# Nanobody variants against a YlxR domain-containing protein

The target is a YlxR domain-containing protein from Bacillota.

Target sequence: MKKIPMRMCVVTRERYPKMELLRIVKTSDGIVVDKTGKVNGHGCYIKRDIEVLNKARKNKILNRIFECDIDESIYEEIEKNID

Starting nanobody, numbered sequentially along the chain: EVQLVESGGGVVQPGGSLRLSCAASGFTFSDYSMYWYRQAAGIERELIAYIASADATYYVDSVKGRFTISRDNSENTMYLQMNSLRAEDTGLYYCARALNPYLVHFPSPSSFDHWGQGTLVTVSS

A model of the two together, with the target as the first chain:
């Protein structure tokens, strides 16, 4: 049986099955909520969990990872993709 | 081929309302963020609002509370409801599609590869 791919959530710092995570990528053209897993760029994973997303927003974790301001609309878009 | 067609512009008095439409074809509309820009005479195009593929929205401060962006993925159409119009809202209104699926950001006008032809809004007494 093949092992399920695991990735670390940048907020919790714990590993989860990839399907429980959202991949967020900064590209030269902007931020992508990457549903394909194939977008080239500086990417990170966040657990599909509203409390985890709220912690990321409060602690400005994406701002540090991507080294830019993160507009509220980006968090709103991530939130709408949690399911 | 990708096509974007704006409509709904016209002449309206200050305080009036208009609803703009952007009909899209040639791509999977629901996967893309869509943008409204406007261009007044002698000024570069400016971002007004966008709506992302999961319906997150953004408005510039000058239109917040007056304009509402929306989309109908079953009709491949984006809308801009413009209320409480002012003379400074006069201009040519363009819709644009994000460069890539699921992209959410404020790219410069030069970052868009597909624009409509524009629909003219004139606010005058």
């Amino acid at each position: 049986m093949k092992k399920i791919p695991m990735r670390m959530c940048v907020v919790t710092r714990e590993r989860y099955p990839k399907m429980e995570l959202l991949r967020i990528v900064k590209t030269s053209d902007g931020i992508v909520v990457d549903k394909t897993g194939k977008v080239n760029g500086h990417g990170c994973y966040i657990k599909r969990d509203i409390e985890v997303l709220n912690k990321a927003r409060k602690n400005k974790i994406l701002n540090r990872i991507f080294e830019c301001d993160i507009d509220e609309s980006i968090y709103e878009e991530i939130e709408k993709n949690i399911d | 081929e990708v096509q974007l067609v704006e409509s709904g512009g016209g002449v309206v008095q200050p305080g009036g309302s208009l609803r703009l439409s952007c009909a899209a074809s040639g791509f999977t509309f629901s996967d893309y963020s869509m943008y409204w820009y406007r261009q007044a005479a002698g000024i570069e195009r400016e971002l007004i609002a966008y709506i992302a593929s999961a319906d997150a929205t953004y408005y510039v401060d000058s239109v917040k509370g007056r304009f509402t962006i929306s989309r109908d993925n079953s009709e491949n159409t984006m809308y801009l409801q413009m209320n409480s119009l002012r003379a400074e809202d006069t201009g040519l209104y363009y819709c644009a599609r994000a460069l890539n699926p699921y992209l959410v950001h404020f790219p410069s006008p030069s970052s868009f590869d597909h624009w409509g032809q524009g629909t003219l809004v004139t606010v005058s007494s």

All complexes here are computer models, and all binding outcomes are predicted from them rather than measured.

## V104L

The first mutant carries V104L in CDR3, and its predicted binding is far weaker than that of the starting design. Binder Val104 makes a backbone-to-backbone hydrogen bond with target Ile31 and rests against target Ile74 and Glu77. With leucine, the nanobody cannot be placed reliably. Valine is compact and favors an extended backbone, which may suit this spot between a strand and a helix. The starting design remains the parent, the best design so far and the basis for the next mutant.

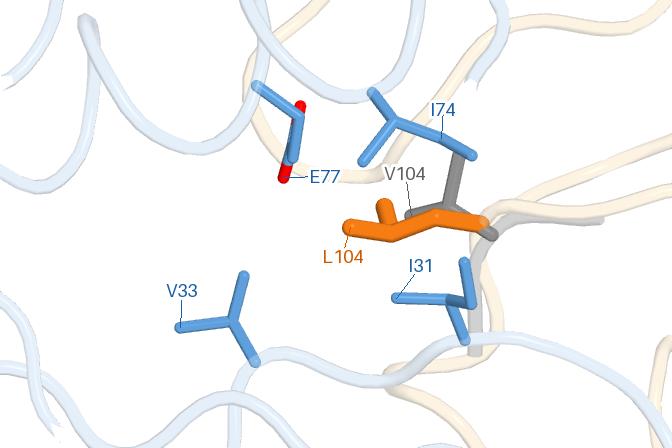
V104L beside target Ile31, Val33, Ile74 and Glu77, with the old side chain gray, the new one orange and target residues blue. Only one of the repeated predictions is pictured each time, with dashes for its possible hydrogen bonds; the text counts only contacts that most of the models share.

## D55Y

With D55Y in CDR2, the mutant ranks lower than the parent. Binder Asp55 only grazes Glu76, Glu77 and Lys80 on the target helix. A large aromatic ring could in principle add contact, but this mutant yields no dependable model of the complex, so the cause of the drop is unclear. The change is discarded.

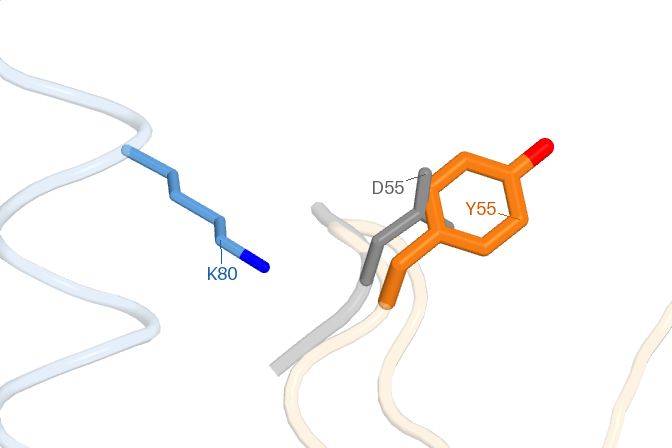
D55Y next to target Lys80.

## N100Y and H105S

Two CDR3 changes, N100Y and H105S, together increase predicted affinity greatly. Binder Asn100 hardly reaches target Asp29, whereas Tyr100 hydrogen-bonds to target Thr27 and Asp29 and lies against Asp29 and Val32. Binder His105 leans on target Gly30, and the serine replacing it instead bonds to the backbone of target Asp29.

Tyrosine seems well matched to this loop, offering a ring for packing and a hydroxyl for polar partners, but the gain cannot be assigned to either change alone. Both enter the new parent.

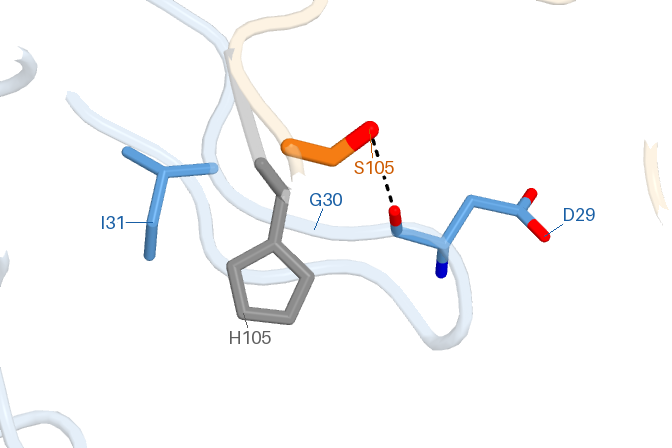
H105S with target Asp29, Gly30 and Ile31.

## Y58T and Y102F

Combining Y58T in CDR2 with Y102F in CDR3 sends computed binding sharply down. In the parent, binder Tyr58 rests on target Asp71, while binder Tyr102 lies against target Lys35 and pairs its backbone with target Val33. The mutant has no trustworthy placement. One change removes a ring and the other only a hydroxyl, and either or both could be responsible. Neither is kept.

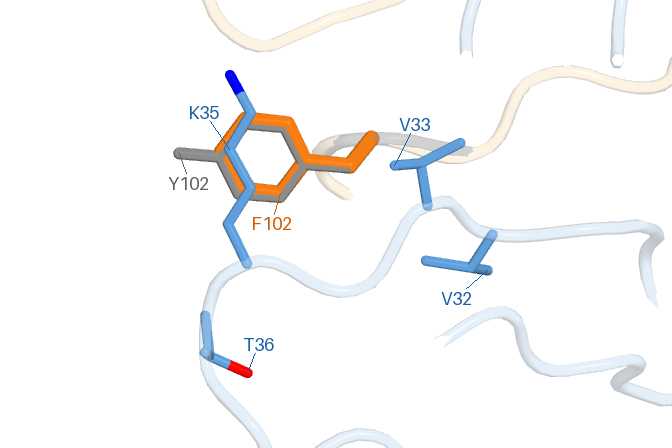
Y102F near target Val32, Val33, Lys35 and Thr36.

## Y102E

The single change Y102E makes predicted binding much weaker. Glutamate might seem a natural partner for target Lys35, yet no reliable complex emerges. Lysine has a long hydrocarbon stem as well as a charge, and the binder's tyrosine probably offers that stem a broad surface that glutamate lacks. The parent keeps Tyr102.

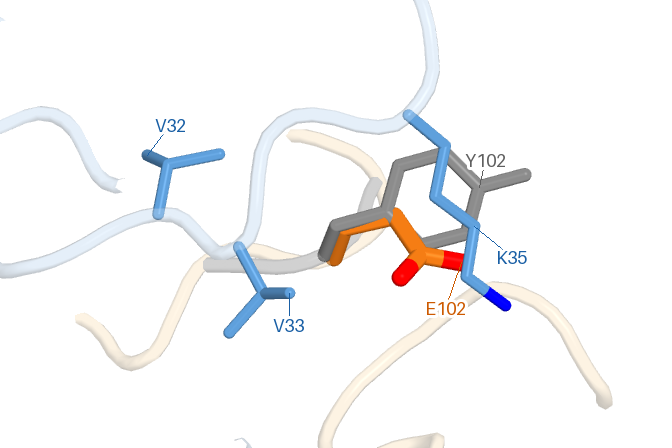
Y102E overlaid on the parent's pose, with target Val32, Val33 and Lys35.

## Y102V and S105F

A mutant with both Y102V and S105F ranks far lower. It gives up the ring that meets target Lys35 and swaps the small serine bonded to the backbone of target Asp29 for a bulky, nonpolar residue. Its position on the target is too uncertain to read new contacts, and the two effects cannot be separated. The parent stands.

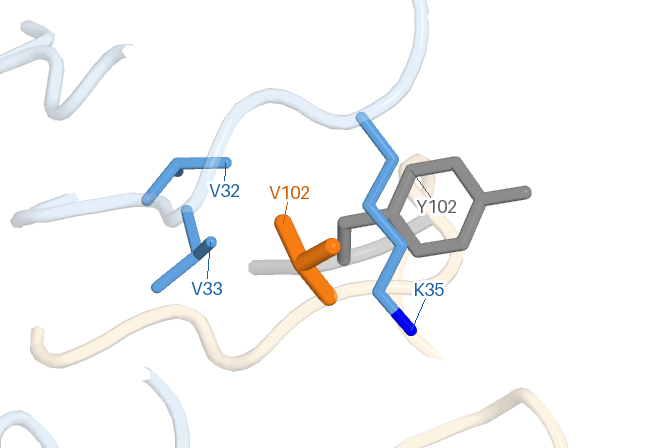
Y102V beside target Val32, Val33 and Lys35.

## L103I

Predicted affinity decreases with L103I in CDR3. Binder Leu103 nestles against target Asp29, Gly30 and Val32, while isoleucine only skims Asp29, Ile31 and Val32. The hydrogen bond from binder Tyr100 to target Asp29 also disappears. The two side chains are isomers, so shape is the likely issue: branching closer to the backbone appears to fit this loop less well. Leucine stays.

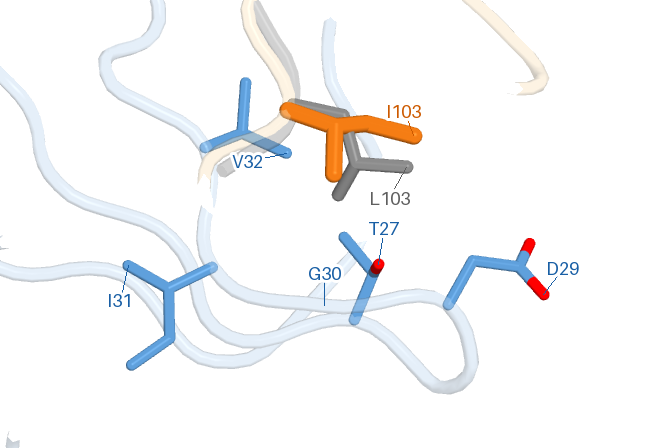
L103I among target Thr27, Asp29, Gly30, Ile31 and Val32.

## D55G

The CDR2 change D55G gives stronger predicted binding. Where binder Asp55 makes only glancing contact with the helix, Gly55 hydrogen-bonds through its backbone to target Glu77. Binder Ala54 also settles against target Lys80, although binder Val104 loses its packing with target Glu77.

Glycine may let the loop turn its backbone toward the glutamate, and it removes a negative charge near an acidic patch. Charge removal alone seems insufficient, since D55Y removes it too. This mutant becomes the parent.

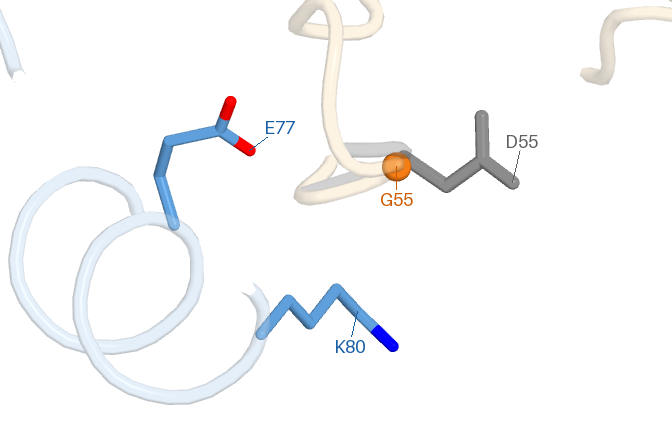
D55G with target Glu77 and Lys80.

## A56S

At the neighboring position, A56S takes computed binding down. Binder Ala56 sits against target Glu76 and Glu77 and bonds to Glu77 through its backbone. Serine preserves all of this and adds hydrogen bonds to target Glu77 and the backbone of target Ser73, so the contacts do not explain the result. In general, a new hydrogen bond need not repay the cost of taking a hydroxyl out of water. Alanine is retained.

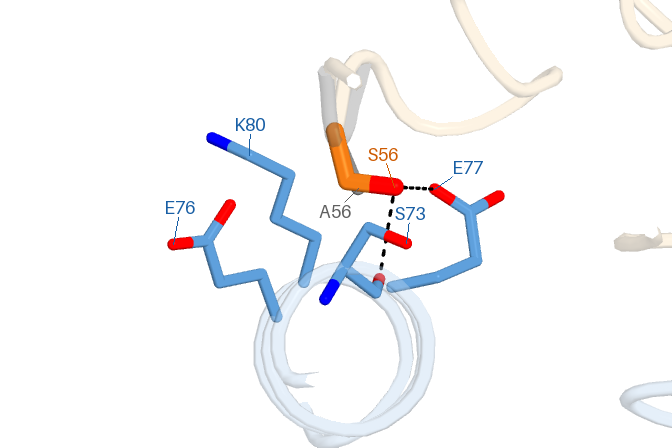
A56S beside target Ser73, Glu76, Glu77 and Lys80.

## P109A

With P109A in CDR3, the mutant ranks higher. Binder Pro109 has no lasting contact with the target, and alanine merely brushes target Asp29. The larger difference is at binder Phe106, which leaves target Asp71, packs against target Lys26 and Asp29, and pairs its backbone with that of Asp29. Removing proline's constraint plausibly lets CDR3 rearrange, so a residue at the margin can shape contacts elsewhere. P109A is carried forward.

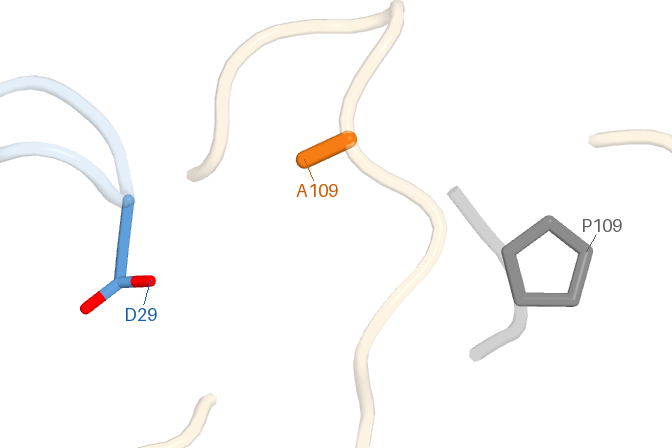
P109A near target Asp29, with the previous binder overlaid on the new pose.

## Y100I

Predicted affinity decreases steeply with Y100I. Binder Tyr100 hydrogen-bonds to target Thr27 and Asp29, which isoleucine's side chain cannot do, and Ile100 makes only faint contact. Binder Leu99, Leu103 and Phe106 also lose packing against target Asp29, Val32 and Lys26, respectively, and gains at binder Val104 and Ser105 do not compensate. Tyrosine appears to help seat the surrounding loop, and it stays.

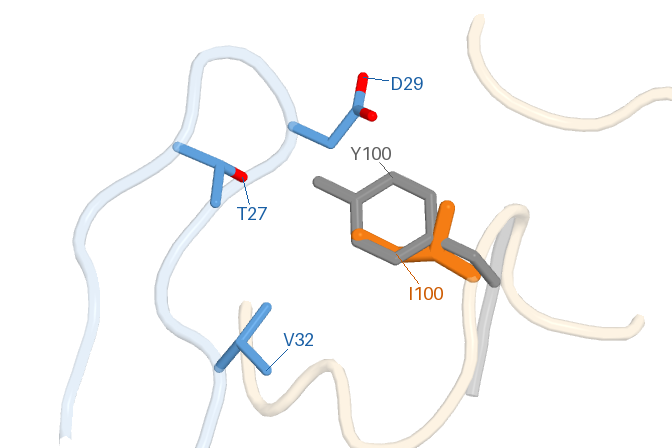
Y100I with target Thr27, Asp29 and Val32.

## S53K and A56D

Placing S53K and A56D together in CDR2 leaves predicted binding far weaker. Binder Ser53 bonds to target Glu77 through both backbone and side chain, and binder Ala56 fits against target Ser73, Glu76 and Glu77. The mutant cannot be modeled with confidence. Aspartate may be repelled by the glutamates, and lysine may be too long to replace serine, but neither idea is tested alone. Both changes are dropped.

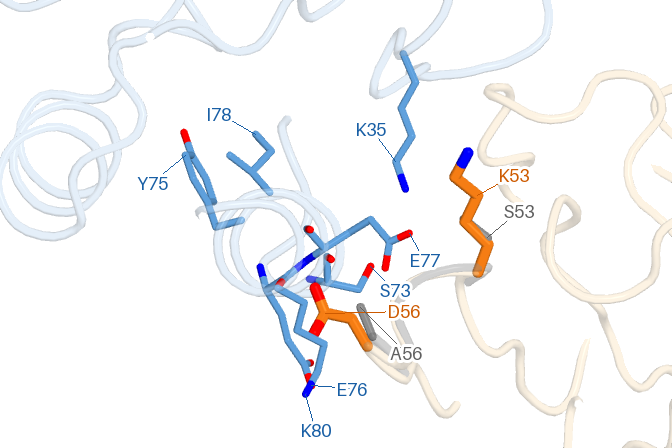
S53K and A56D overlaid on the parent's pose, with target residues including Ser73, Glu76, Glu77 and Lys80.

## A52Y and S105K

When A52Y in CDR2 accompanies S105K in CDR3, computed binding goes down a long way. Binder Ala52 lies against target Glu77, while binder Ser105 now only lightly meets target Asp29 and Gly30. Both replacements are much larger, so crowding is possible, though there is no reliable complex to confirm it. The parent is unchanged.

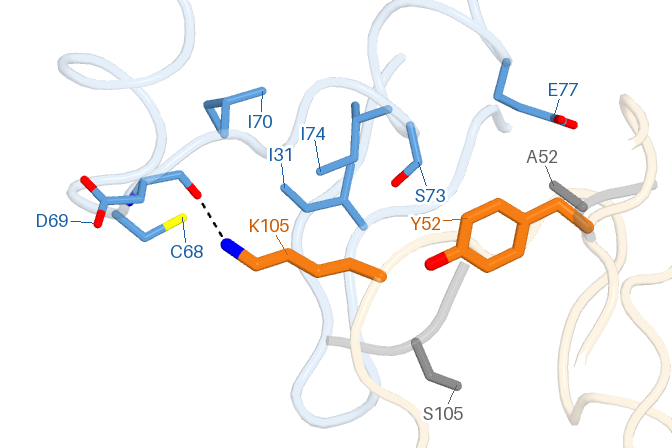
A52Y and S105K with target residues including Ile31, Ser73, Ile74 and Glu77.

## Y102G

The Y102G mutant ranks much lower. In this parent, binder Tyr102 rests on target Lys35. Glycine loses that contact, although it recovers the backbone pairing with target Val33. Farther along, binder Phe106 loses its packing with target Lys26 and Gly30 and its backbone bond to target Asp29. Together with Y102E, this suggests that the tyrosine side chain matters and backbone pairing cannot replace it. Tyr102 is kept.

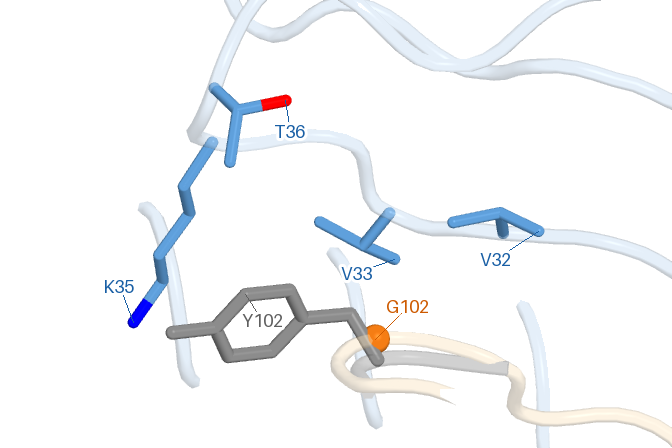
Y102G near target Val32, Val33, Lys35 and Thr36.

## A56S with Ala109 in place

A56S, now made in the parent carrying P109A, decreases predicted affinity greatly. This time the serine touches only target Ser73, giving up alanine's contacts with target Glu76 and Glu77. Binder Gly55 loses its bond to target Glu77, and binder Tyr100 lets go of target Asp29 while gaining contact with target Val32. The same change thus gives different modeled contacts in different parents, but alanine is favored in both and remains.

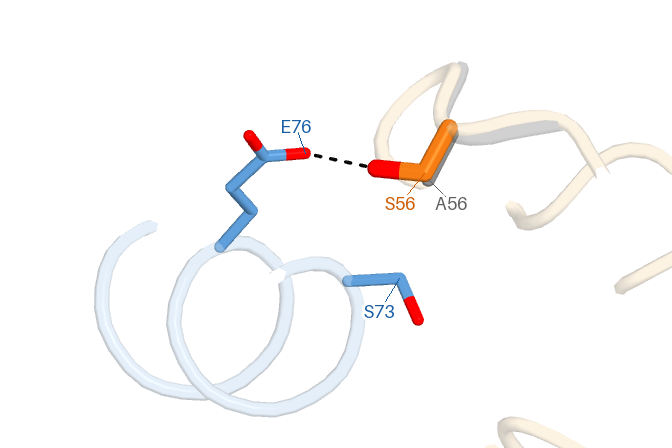
A56S beside target Ser73 and Glu76, with the previous binder overlaid on the new pose.

## A56S and Y100G

Pairing A56S with Y100G makes predicted binding much weaker. Binder Ser56 again adds hydrogen bonds to target Ser73 and Glu77, but binder Gly55 loses its bond to Glu77. Binder Gly100 makes no persistent contact, forfeiting tyrosine's hold on target Thr27 and Asp29. Single changes at each position also rank lower, so both may contribute. Neither is adopted.

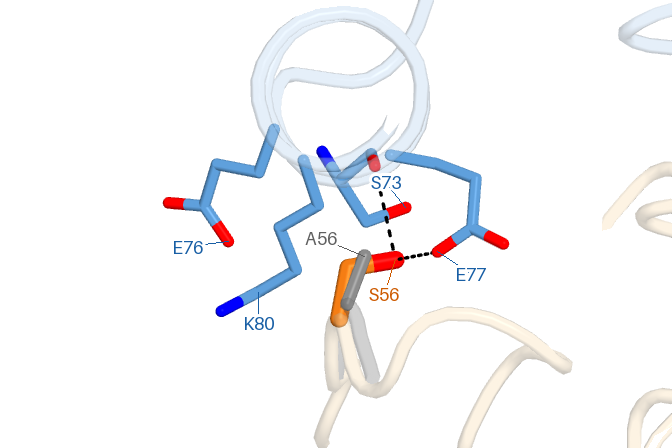
A56S with target Ser73, Glu76, Glu77 and Lys80.

## A52M and F106E

With A52M in CDR2 and F106E in CDR3, computed binding goes down sharply. Binder Met52 reaches target Ser73 and Ile74 as well as Glu77, but binder Tyr50 loses its hydrogen bond and packing with target Ser73. Binder Phe106 spreads across target Lys26 and Ser28 through Ile31, whereas glutamate finds no stable contact. Binder Tyr100 also loses its bond to target Asp29.

Methionine may displace Tyr50, and glutamate may be a poor match for a loop bearing aspartate. Their shares of the loss are unknown, and the parent is retained.

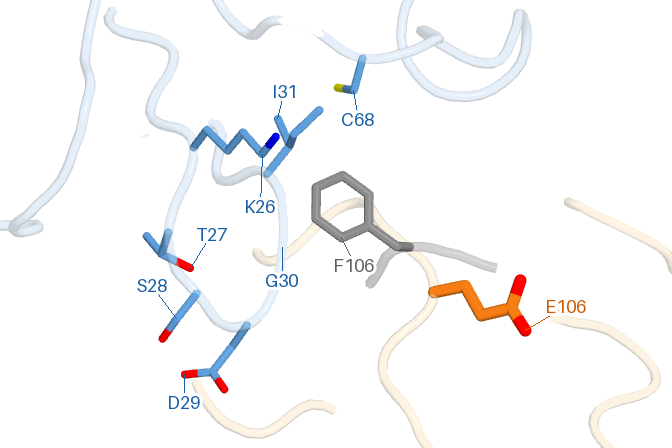
F106E with target Lys26 through Ile31 and Cys68.

## The resulting design

The best design overall carries D55G, N100Y, H105S and P109A. It ranks far higher than the start, and its interface is predicted with confidence.

Final sequence: EVQLVESGGGVVQPGGSLRLSCAASGFTFSDYSMYWYRQAAGIERELIAYIASAGATYYVDSVKGRFTISRDNSENTMYLQMNSLRAEDTGLYYCARALYPYLVSFPSASSFDHWGQGTLVTVSS

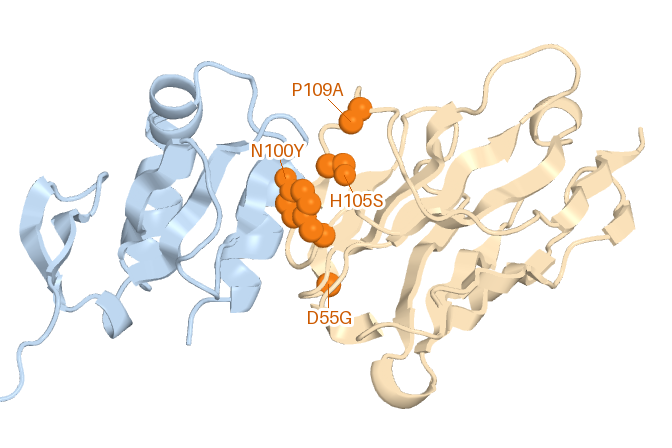
The whole final complex, with the target pale blue, the binder pale orange and side chains that differ from the start as orange spheres.

## What this target wants from a binder

At the target helix, the predictions favor small CDR2 residues. Binder Ser53, Ala54, Gly55 and Ala56 bond through their backbones to target Glu77, with Ala52 packed alongside. Binder Tyr50 and Tyr58 flank this turn, meeting target Ser73 and Asp71.

Along target Lys26 to Lys35, they favor aromatic and well-fitted nonpolar residues in CDR3. Binder Tyr100 bonds to target Thr27 and Asp29, Tyr102 covers target Lys35, and Leu103 and Phe106 lie against the loop around target Asp29. Compact Val104 pairs its backbone with target Ile31, and alanine is preferred to proline at binder position 109.

The predictions disfavor the replacements tried for binder Tyr100 and Tyr102, tyrosine at 55, and even conservative swaps at 56, 103 and 104. Bulky or charged residues at binder positions 52, 53, 56 and 105, and loss of the rings at 58 and 106, also look best avoided, although that evidence comes only from paired changes.